# Substitutions in a minibinder against a bacterial DUF3630 family protein

The target was a bacterial DUF3630 family protein, or possibly one domain of it.

Target sequence: MIRFSNPKKEKTASETESLELTEAGSWLSFPPFAEKYVKQIGAKIKRKIEAPYMHLWEIEYEGAVLNFVYDDFPNGISIEPKDKSGQDAVEKLYKLALSQSDPNGL

Starting binder sequence: SRYERLLAQLIYAISYLERVVEESDDPSVRRRLLEAIGYTYRRLIAVANGGGEEALEEARRRYR

Folding the sequences together gives this model.
């Protein structure tokens, strides 16, 4: 089971909140990590966008399509709503991540 | 040289990201890709000003 030590919410420019999961990880480690986490939370992968220094996977969680992002700069992994309609799904994921948090996690 | 390879990699990354932006019609995806272009462009400027890999590592820490 993947656990995070300090999952956080962060306000975006579009007046929504993103879920910041961890600053751990790399471009090479993201795909196997993301496949495992998507299964863990019961989400479905819709599309994978892969580019230098980043990954952007579109995932469906509880009826909302969200952006699951690895960004090399600033280094981090996050789940973001596409607009306000995904905000409740992101909030549920935040609470789930907190409930599974572990000081020794990612 | 290592410097020339780093510049080439950053220029390639910017061009690649720009092409992906042009192919995307999802505003949230486009916005995120444009942010990545901006960050990559700042790395390119840092390297071009003589910073190299050490300057990139320092910039990563500073922007956390």
């Amino acid at each position: 089971m993947i656990r995070f030590s300090n999952p956080k919410k962060e306000k975006t420019a579009s007046e929504t909140e993103s879920l910041e999961l961890t600053e751990a990880g790399s471009w090479l480690s993201f795909p196997p990590f993301a496949e495992k986490y998507v299964k863990q939370i019961g989400a479905k992968i819709k599309r994978k966008i892969e580019a230098p220094y980043m990954h952007l996977w579109e995932i469906e969680y509880e009826g909302a399509v969200l952006n699951f992002v690895y960004d090399d700069f600033p280094n981090g992994i996050s789940i973001e709503p596409k607009d306000k309609s995904g905000q409740d799904a992101v909030e549920k994921l935040y609470k789930l991540a907190l409930s599974q948090s572990d000081p020794n996690g990612l | 040289s290592r410097y020339e390879r780093l510049l080439a990699q950053l220029i390639y990354a910017i061009s690649y990201l720009e092409r992906v932006v042009e192919e995307s019609d999802d505003p949230s995806v486009r916005r995120r890709l444009l942010e990545a272009i901006g960050y990559t462009y700042r790395r390119l400027i840092a390297v071009a000003n003589g910073g190299g890999e050490e300057a990139l590592e320092e910039a990563r820490r500073r922007y956390r």

All structures and binding outcomes described here were computed, not measured.

## Mutant 1

The starting design, the first baseline, received p.Ala13Val and p.Arg60Trp. In helix 1, Ala13 had rested against target Pro52 and Tyr53. In helix 3, Arg60 had formed a salt bridge with target Asp72 and touched Phe73.

The mutant underperformed badly in silico and could not be placed reliably on the target. Crowding by the branched valine, loss of the charge pair, or both may have been responsible.

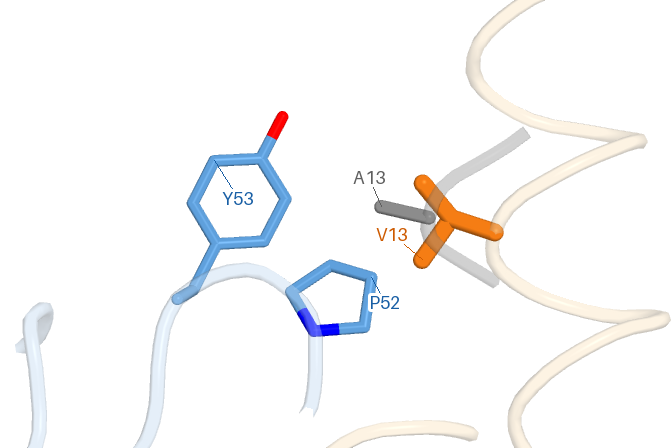
Binder p.Ala13Val beside target Pro52 and Tyr53, with the old side chain gray, the new one orange and target residues blue. In every panel, a dashed line is a polar contact in that particular model; some don't hold up in repeat predictions, and the text doesn't count them.

## Mutant 2

Helix 1 was altered with p.Gln9Lys and p.Leu17Ser. Gln9 had only grazed target Tyr53, whereas Leu17 had lain against target Met54.

The predicted effect was negative, and the binding geometry became uncertain. A small, polar serine would cover methionine poorly, although the lysine may also have contributed.

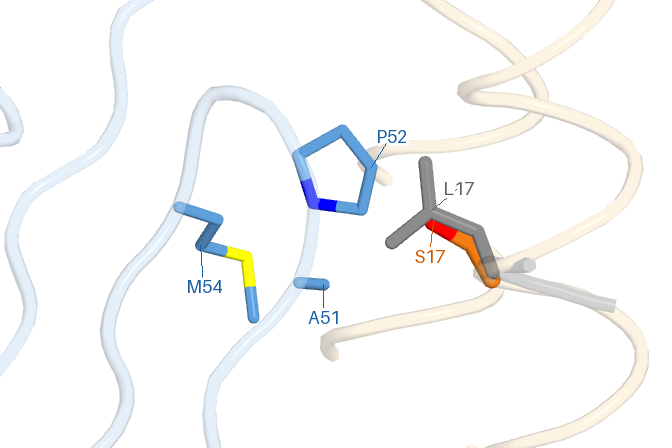
Binder p.Leu17Ser with target Ala51, Pro52 and Met54.

## Mutant 3

The substitution p.Val29Met changed a helix 2 residue that had nestled against Ile49 and Leu56 on the target's strands.

This mutant underperformed the baseline in silico, yielding no dependable complex. Methionine is also hydrophobic, so its greater length and flexibility were the likelier problem.

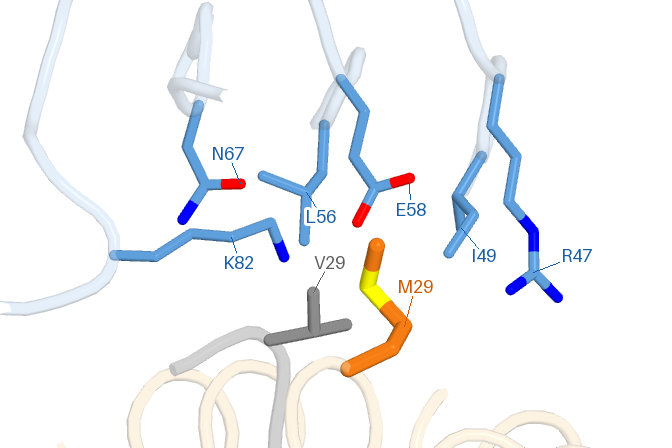
Binder p.Val29Met among target residues including Ile49 and Leu56.

## Mutant 4

Helix 2 received p.Ala36Thr and p.Arg43Pro. Ala36 had brushed target Met54, while Arg43 had made a salt bridge with target Asp72 and leaned on Phe73.

The predicted effect was neutral, and the baseline was kept. Thr36 lightly touched target Met54 and Asp71, and Pro43 had no lasting partner. The binder shifted, letting its Tyr41 hydrogen-bond to target Asp71 and meet Phe73. These contacts may have offset the lost bridge and proline's tendency to disrupt helices.

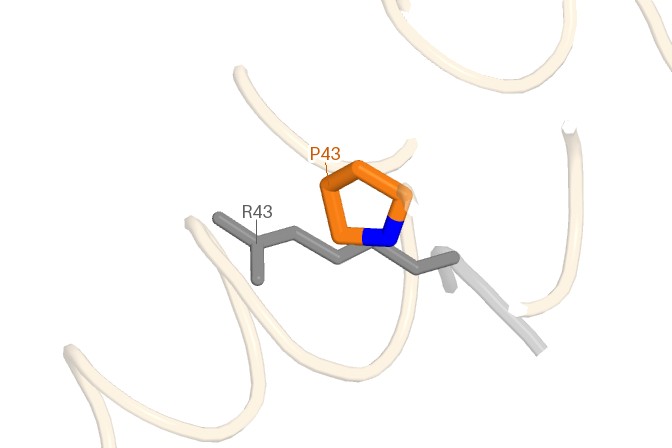
Binder p.Arg43Pro, with the old binder laid onto the new pose and no target residue near enough to draw.

## Mutant 5

With p.Arg31Gly, helix 2 lost a side chain that had made no stable contact with the target.

In silico, the mutant underperformed, and its placement was unreliable. Contacts did not explain this, but flexible glycine may have destabilized the helix.

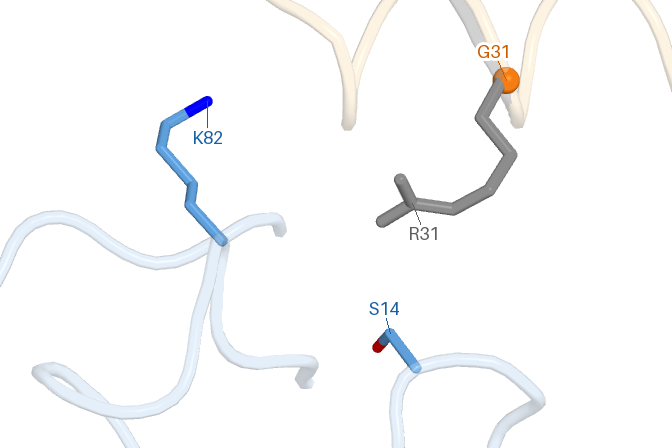
Binder p.Arg31Gly with target Ser14 and Lys82.

## Mutant 6

This mutant combined p.Leu17Phe in helix 1 with p.Thr40Ile in helix 2. The original residues had touched target Met54 and Tyr53, respectively.

The pair had a negative predicted effect and left no trustworthy model of the complex. Both side chains grew, so either might have fitted its site poorly.

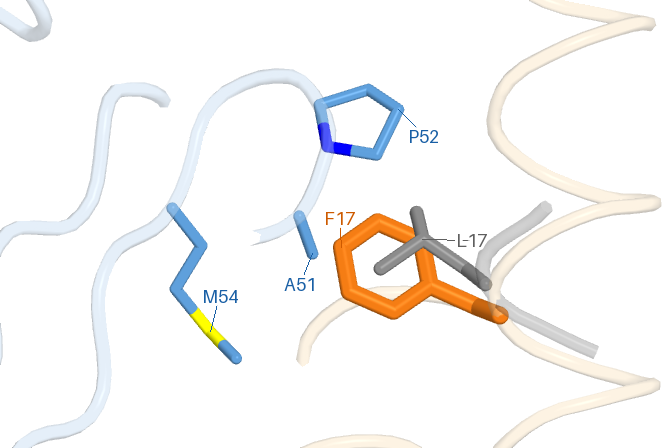
Binder p.Leu17Phe near target Ala51, Pro52 and Met54.

## Mutant 7

Two alanines were enlarged by p.Ala13Leu and p.Ala59Leu. Ala13 had sat against target Pro52 and Tyr53, and Ala59, in helix 3, had just reached target Phe73.

The predicted effect was strongly negative, with no convincing bound arrangement. As in mutant 1, a larger residue at position 13 may have lacked room, though neither mutant tested that position alone.

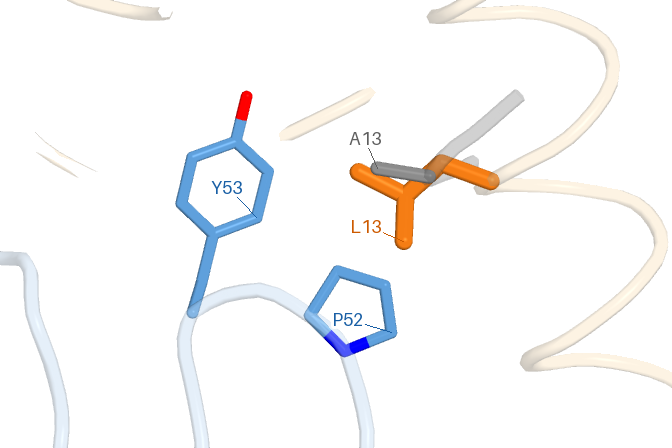
Binder p.Ala13Leu beside target Pro52 and Tyr53.

## Mutant 8

Here p.Asp26Glu accompanied p.Arg43Met. Asp26, in a binder loop, had paired with target Lys82 while lying near the like-charged Glu58. Arg43 had engaged target Asp72 and Phe73.

The mutant underperformed by a wide margin in silico, and its contacts could not be assigned. The longer glutamate may have upset the balance of attraction and repulsion. Methionine also could not form a salt bridge, although mutant 4 had tolerated that loss in a shifted pose.

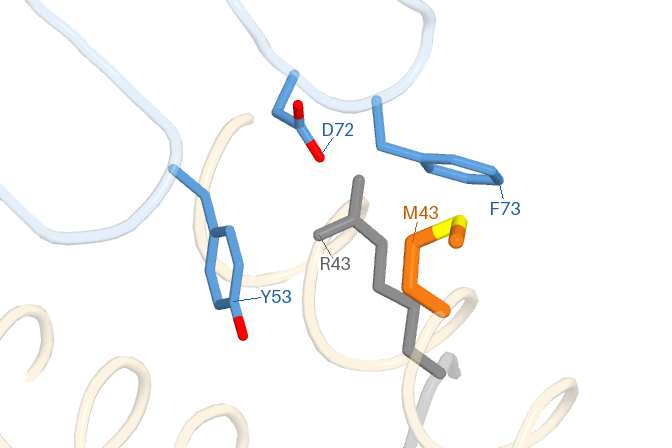
Binder p.Arg43Met, laid onto the earlier design's pose, with target Tyr53, Asp72 and Phe73.

## Mutant 9

The substitutions p.Arg42Ile in helix 2 and p.Glu58Ala in helix 3 removed two charged binder residues, neither of which had touched the target consistently.

This mutant far outperformed the starting design in silico and became the baseline. Neither new residue held a steady contact either. Elsewhere, binder Arg32 gained a hydrogen bond to target Ser78, binder Arg60 gained one to the backbone of target Asp72, and binder Val29 parted from target Ile49. The benefit was probably indirect, perhaps through helix packing or charge balance, and could not be assigned to one substitution.

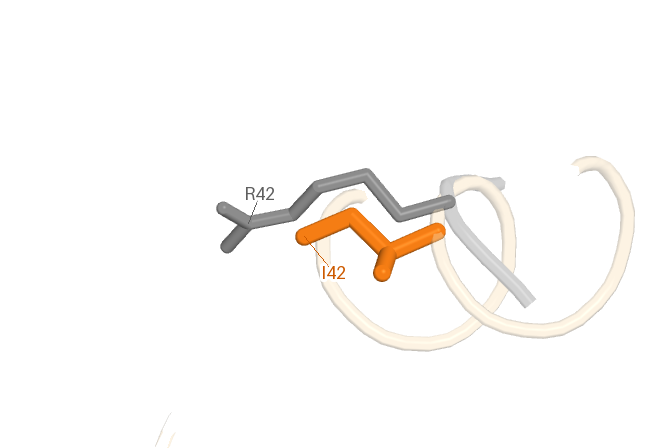
Binder p.Arg42Ile, with no target residue close enough to show.

## Mutant 10

In helix 2, p.Ser28Asp replaced a serine that had hydrogen-bonded to target Asn67 and Lys82 and rested against that lysine.

A large negative effect was predicted, and no reliable complex emerged. Despite the nearby positive charge, aspartate may have been too large or lacked the hydroxyl needed to donate a hydrogen bond.

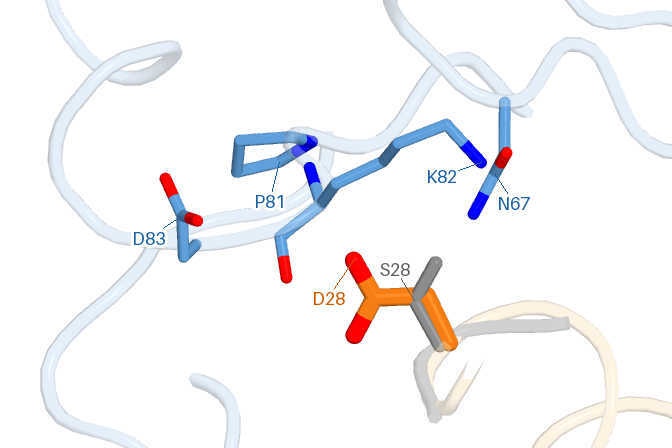
Binder p.Ser28Asp, laid onto the earlier design's pose, near target Asn67, Lys82 and Asp83.

## Mutant 11

Next came p.Tyr12Phe and p.Arg60Asp. Tyr12, in helix 1, had lain on target Pro52. Arg60 had formed a salt bridge with target Asp72, hydrogen-bonded to the backbone of Asp72 and Pro74, and touched Phe73 and Pro74.

Performance in silico was about unchanged, so the baseline stayed. Phe12 only skimmed target Pro52, Asp60 kept just the Phe73 contact, and binder Ala59 lost its packing on that ring. The arginine's polar contacts therefore seemed dispensable here.

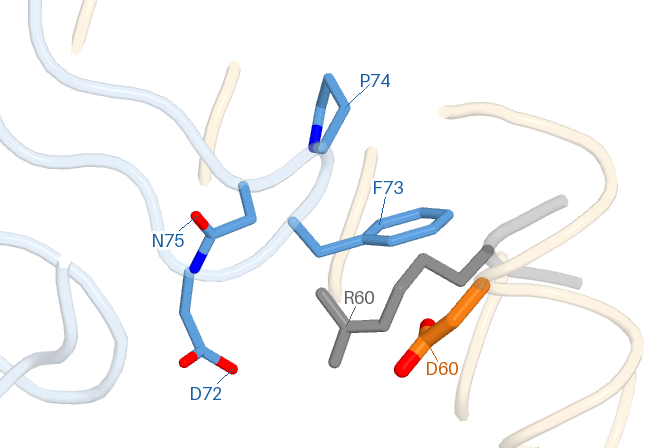
Binder p.Arg60Asp with target Asp72, Phe73, Pro74 and Asn75.

## Mutant 12

The substitution p.Ser24Glu lay in the loop after helix 1, where serine had had no regular partner on the target.

The predicted effect was positive, and the mutant became the baseline. Glu24 formed a salt bridge with target Arg47, while binder Tyr12 lost its packing on target Pro52. The longer, acidic side chain probably helped by reaching a previously unused positive charge.

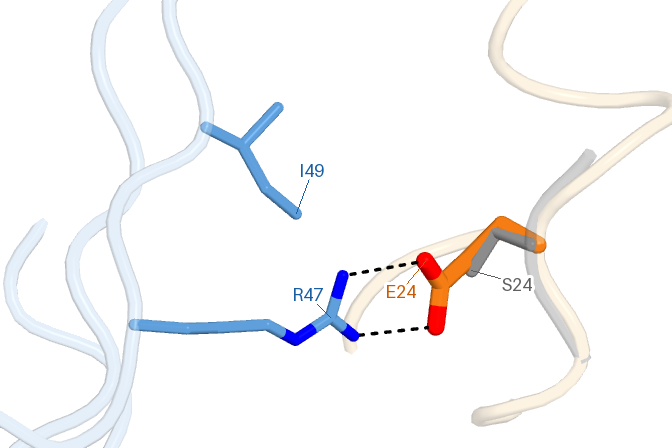
Binder p.Ser24Glu with target Arg47 and Ile49.

## Mutant 13

With p.Ser28Tyr, an aromatic ring replaced the serine that had hydrogen-bonded to target Asn67 and touched Lys82.

The mutant underperformed severely in silico, and its position on the target was unresolved. Tyrosine retains a hydroxyl, so this result and mutant 10 together suggested that small size mattered here.

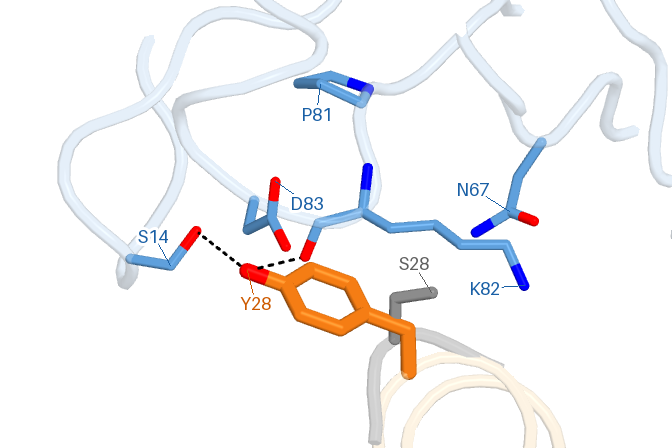
Binder p.Ser28Tyr among target residues including Asn67, Pro81 and Lys82.

## Mutant 14

This time p.Ala59Leu was made alone. In the baseline, Ala59 had rested on target Phe73.

The mutant matched the baseline in silico and was not retained. Leu59 met the same ring, apparently gaining nothing from its bulk. This tolerance pointed to p.Ala13Leu as the likelier problem in mutant 7, although the background differed.

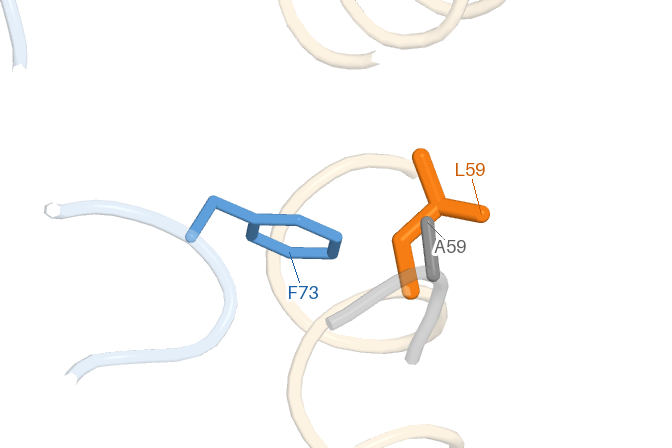
Binder p.Ala59Leu beside target Phe73.

## Mutant 15

The substitutions p.Glu24Arg and p.Arg64Lys were made together. Glu24 had paired with target Arg47, and the binder's terminal Arg64 had paired with target Glu20 and touched Pro74.

Their predicted effect was sharply negative. Arg24 formed a salt bridge with target Glu58 but lay near the positive Arg47, and Lys64 held no lasting contact. Helix 1 contacts also rearranged, with binder Leu10 and Ala13 leaving target Tyr53 and binder Gln9 hydrogen-bonding to it. Charge repulsion, the lost terminal contacts, or both could have caused the decline.

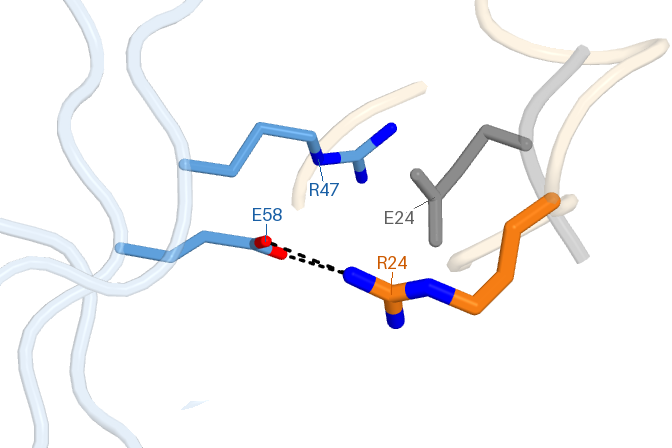
Binder p.Glu24Arg with target Arg47 and Glu58, the old binder laid onto the new pose.

## Mutant 16

This mutant carried p.Asn49Gln and p.Ala59Val. Asn49, in helix 2, had made no persistent target contact, while Ala59 had touched target Phe73.

Little changed in silico, and the baseline was kept. Gln49 found no partner and Val59 preserved the ring contact, again suggesting that position 59 accepted several aliphatic side chains.

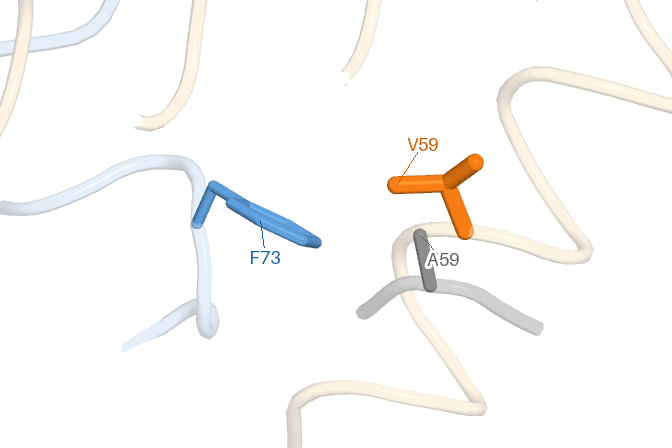
Binder p.Ala59Val beside target Phe73.

## Mutant 17

In helix 1, p.Gln9Trp replaced a glutamine that had made only glancing contact with target Tyr53.

The mutant underperformed in silico. Trp9 lay against target Pro52 and hydrogen-bonded to Tyr53, but packing was lost between binder Leu17 and target Met54 and between binder Arg32 and target Glu80. Accommodating the large ring may have cost more elsewhere than it gained locally.

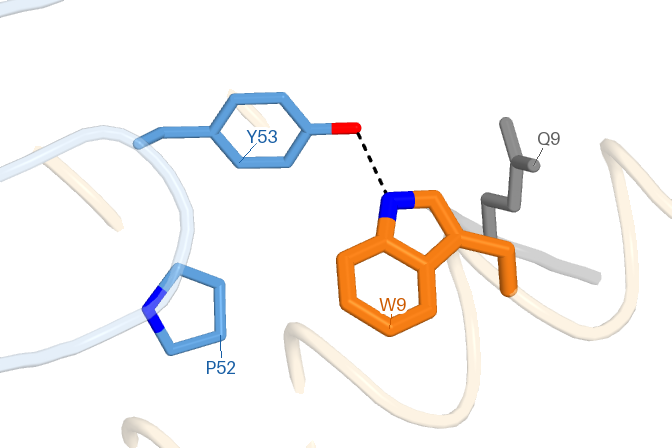
Binder p.Gln9Trp with target Pro52 and Tyr53.

## Mutant 18

The baseline received p.Tyr3Arg in helix 1 and p.Thr40Gln in helix 2. Tyr3 had lacked a stable target contact, and Thr40 had leaned on target Tyr53.

The mutant outperformed the baseline in silico and replaced it. Arg3 had no steady partner, and Gln40 still met target Tyr53. Binder Tyr12, Leu17 and Ser28 gained contacts with target Pro52, Ala51 and Lys82, respectively. Binder Arg43 left target Tyr53, and binder Arg60 lost its salt bridge to target Asp72. A subtly adjusted fit may have helped, but neither substitution was tested alone.

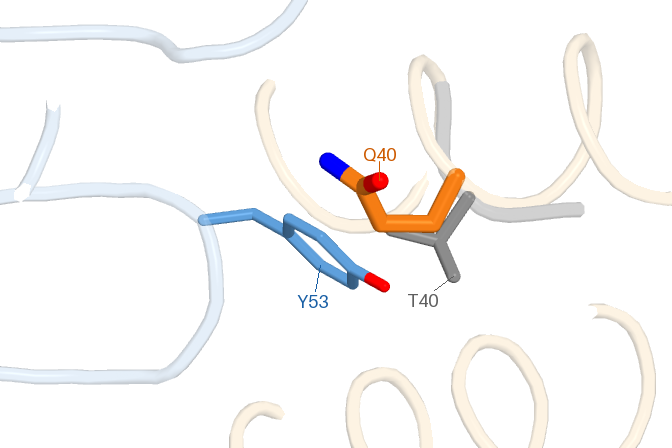
Binder p.Thr40Gln beside target Tyr53.

## The final design and what the target favored

Mutant 18 was the best overall, far outperforming the start in silico with a confidently predicted interface. It carried p.Tyr3Arg, p.Ser24Glu, p.Thr40Gln, p.Arg42Ile and p.Glu58Ala.

Final binder sequence: SRRERLLAQLIYAISYLERVVEEEDDPSVRRRLLEAIGYQYIRLIAVANGGGEEALEAARRRYR

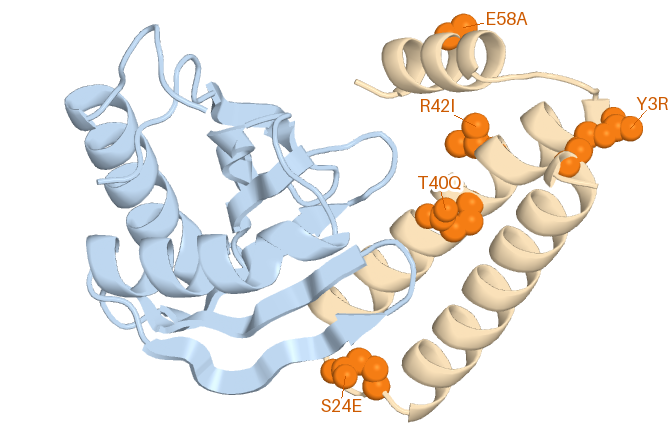
The whole final complex, with the target pale blue, the binder pale orange and side chains that differ from the start as orange spheres.

The predictions favored a close, largely nonpolar fit over target Ala51 to Met54, supplied by binder Leu10, Tyr12, Ala13, Tyr16, Leu17, Leu33, Ala36 and Gln40. Position 13 appeared to need a small residue, and position 17 a medium-sized hydrophobic one. Target Phe73 formed a second patch, surrounded in the final model by binder Tyr39, Ile42, Arg43, Ala59 and Arg60, with positions 59 and 60 tolerating replacement.

Among polar contacts, the predictions favored an acidic residue at binder position 24, facing target Arg47, and a small serine at position 28, beside target Asn67 and Lys82. Binder Asp26, Arg32, Arg43 and Arg64 made salt bridges to target Lys82, Asp71/Glu80, Asp72 and Glu23, respectively, though their individual worth was not isolated.

Single substitutions argued against tryptophan at binder position 9, larger residues at 28, methionine at 29 and glycine at 31. Paired substitutions suggested, less firmly, avoiding bulk at 13, serine or phenylalanine at 17, a positive charge at 24 and a longer acid at 26.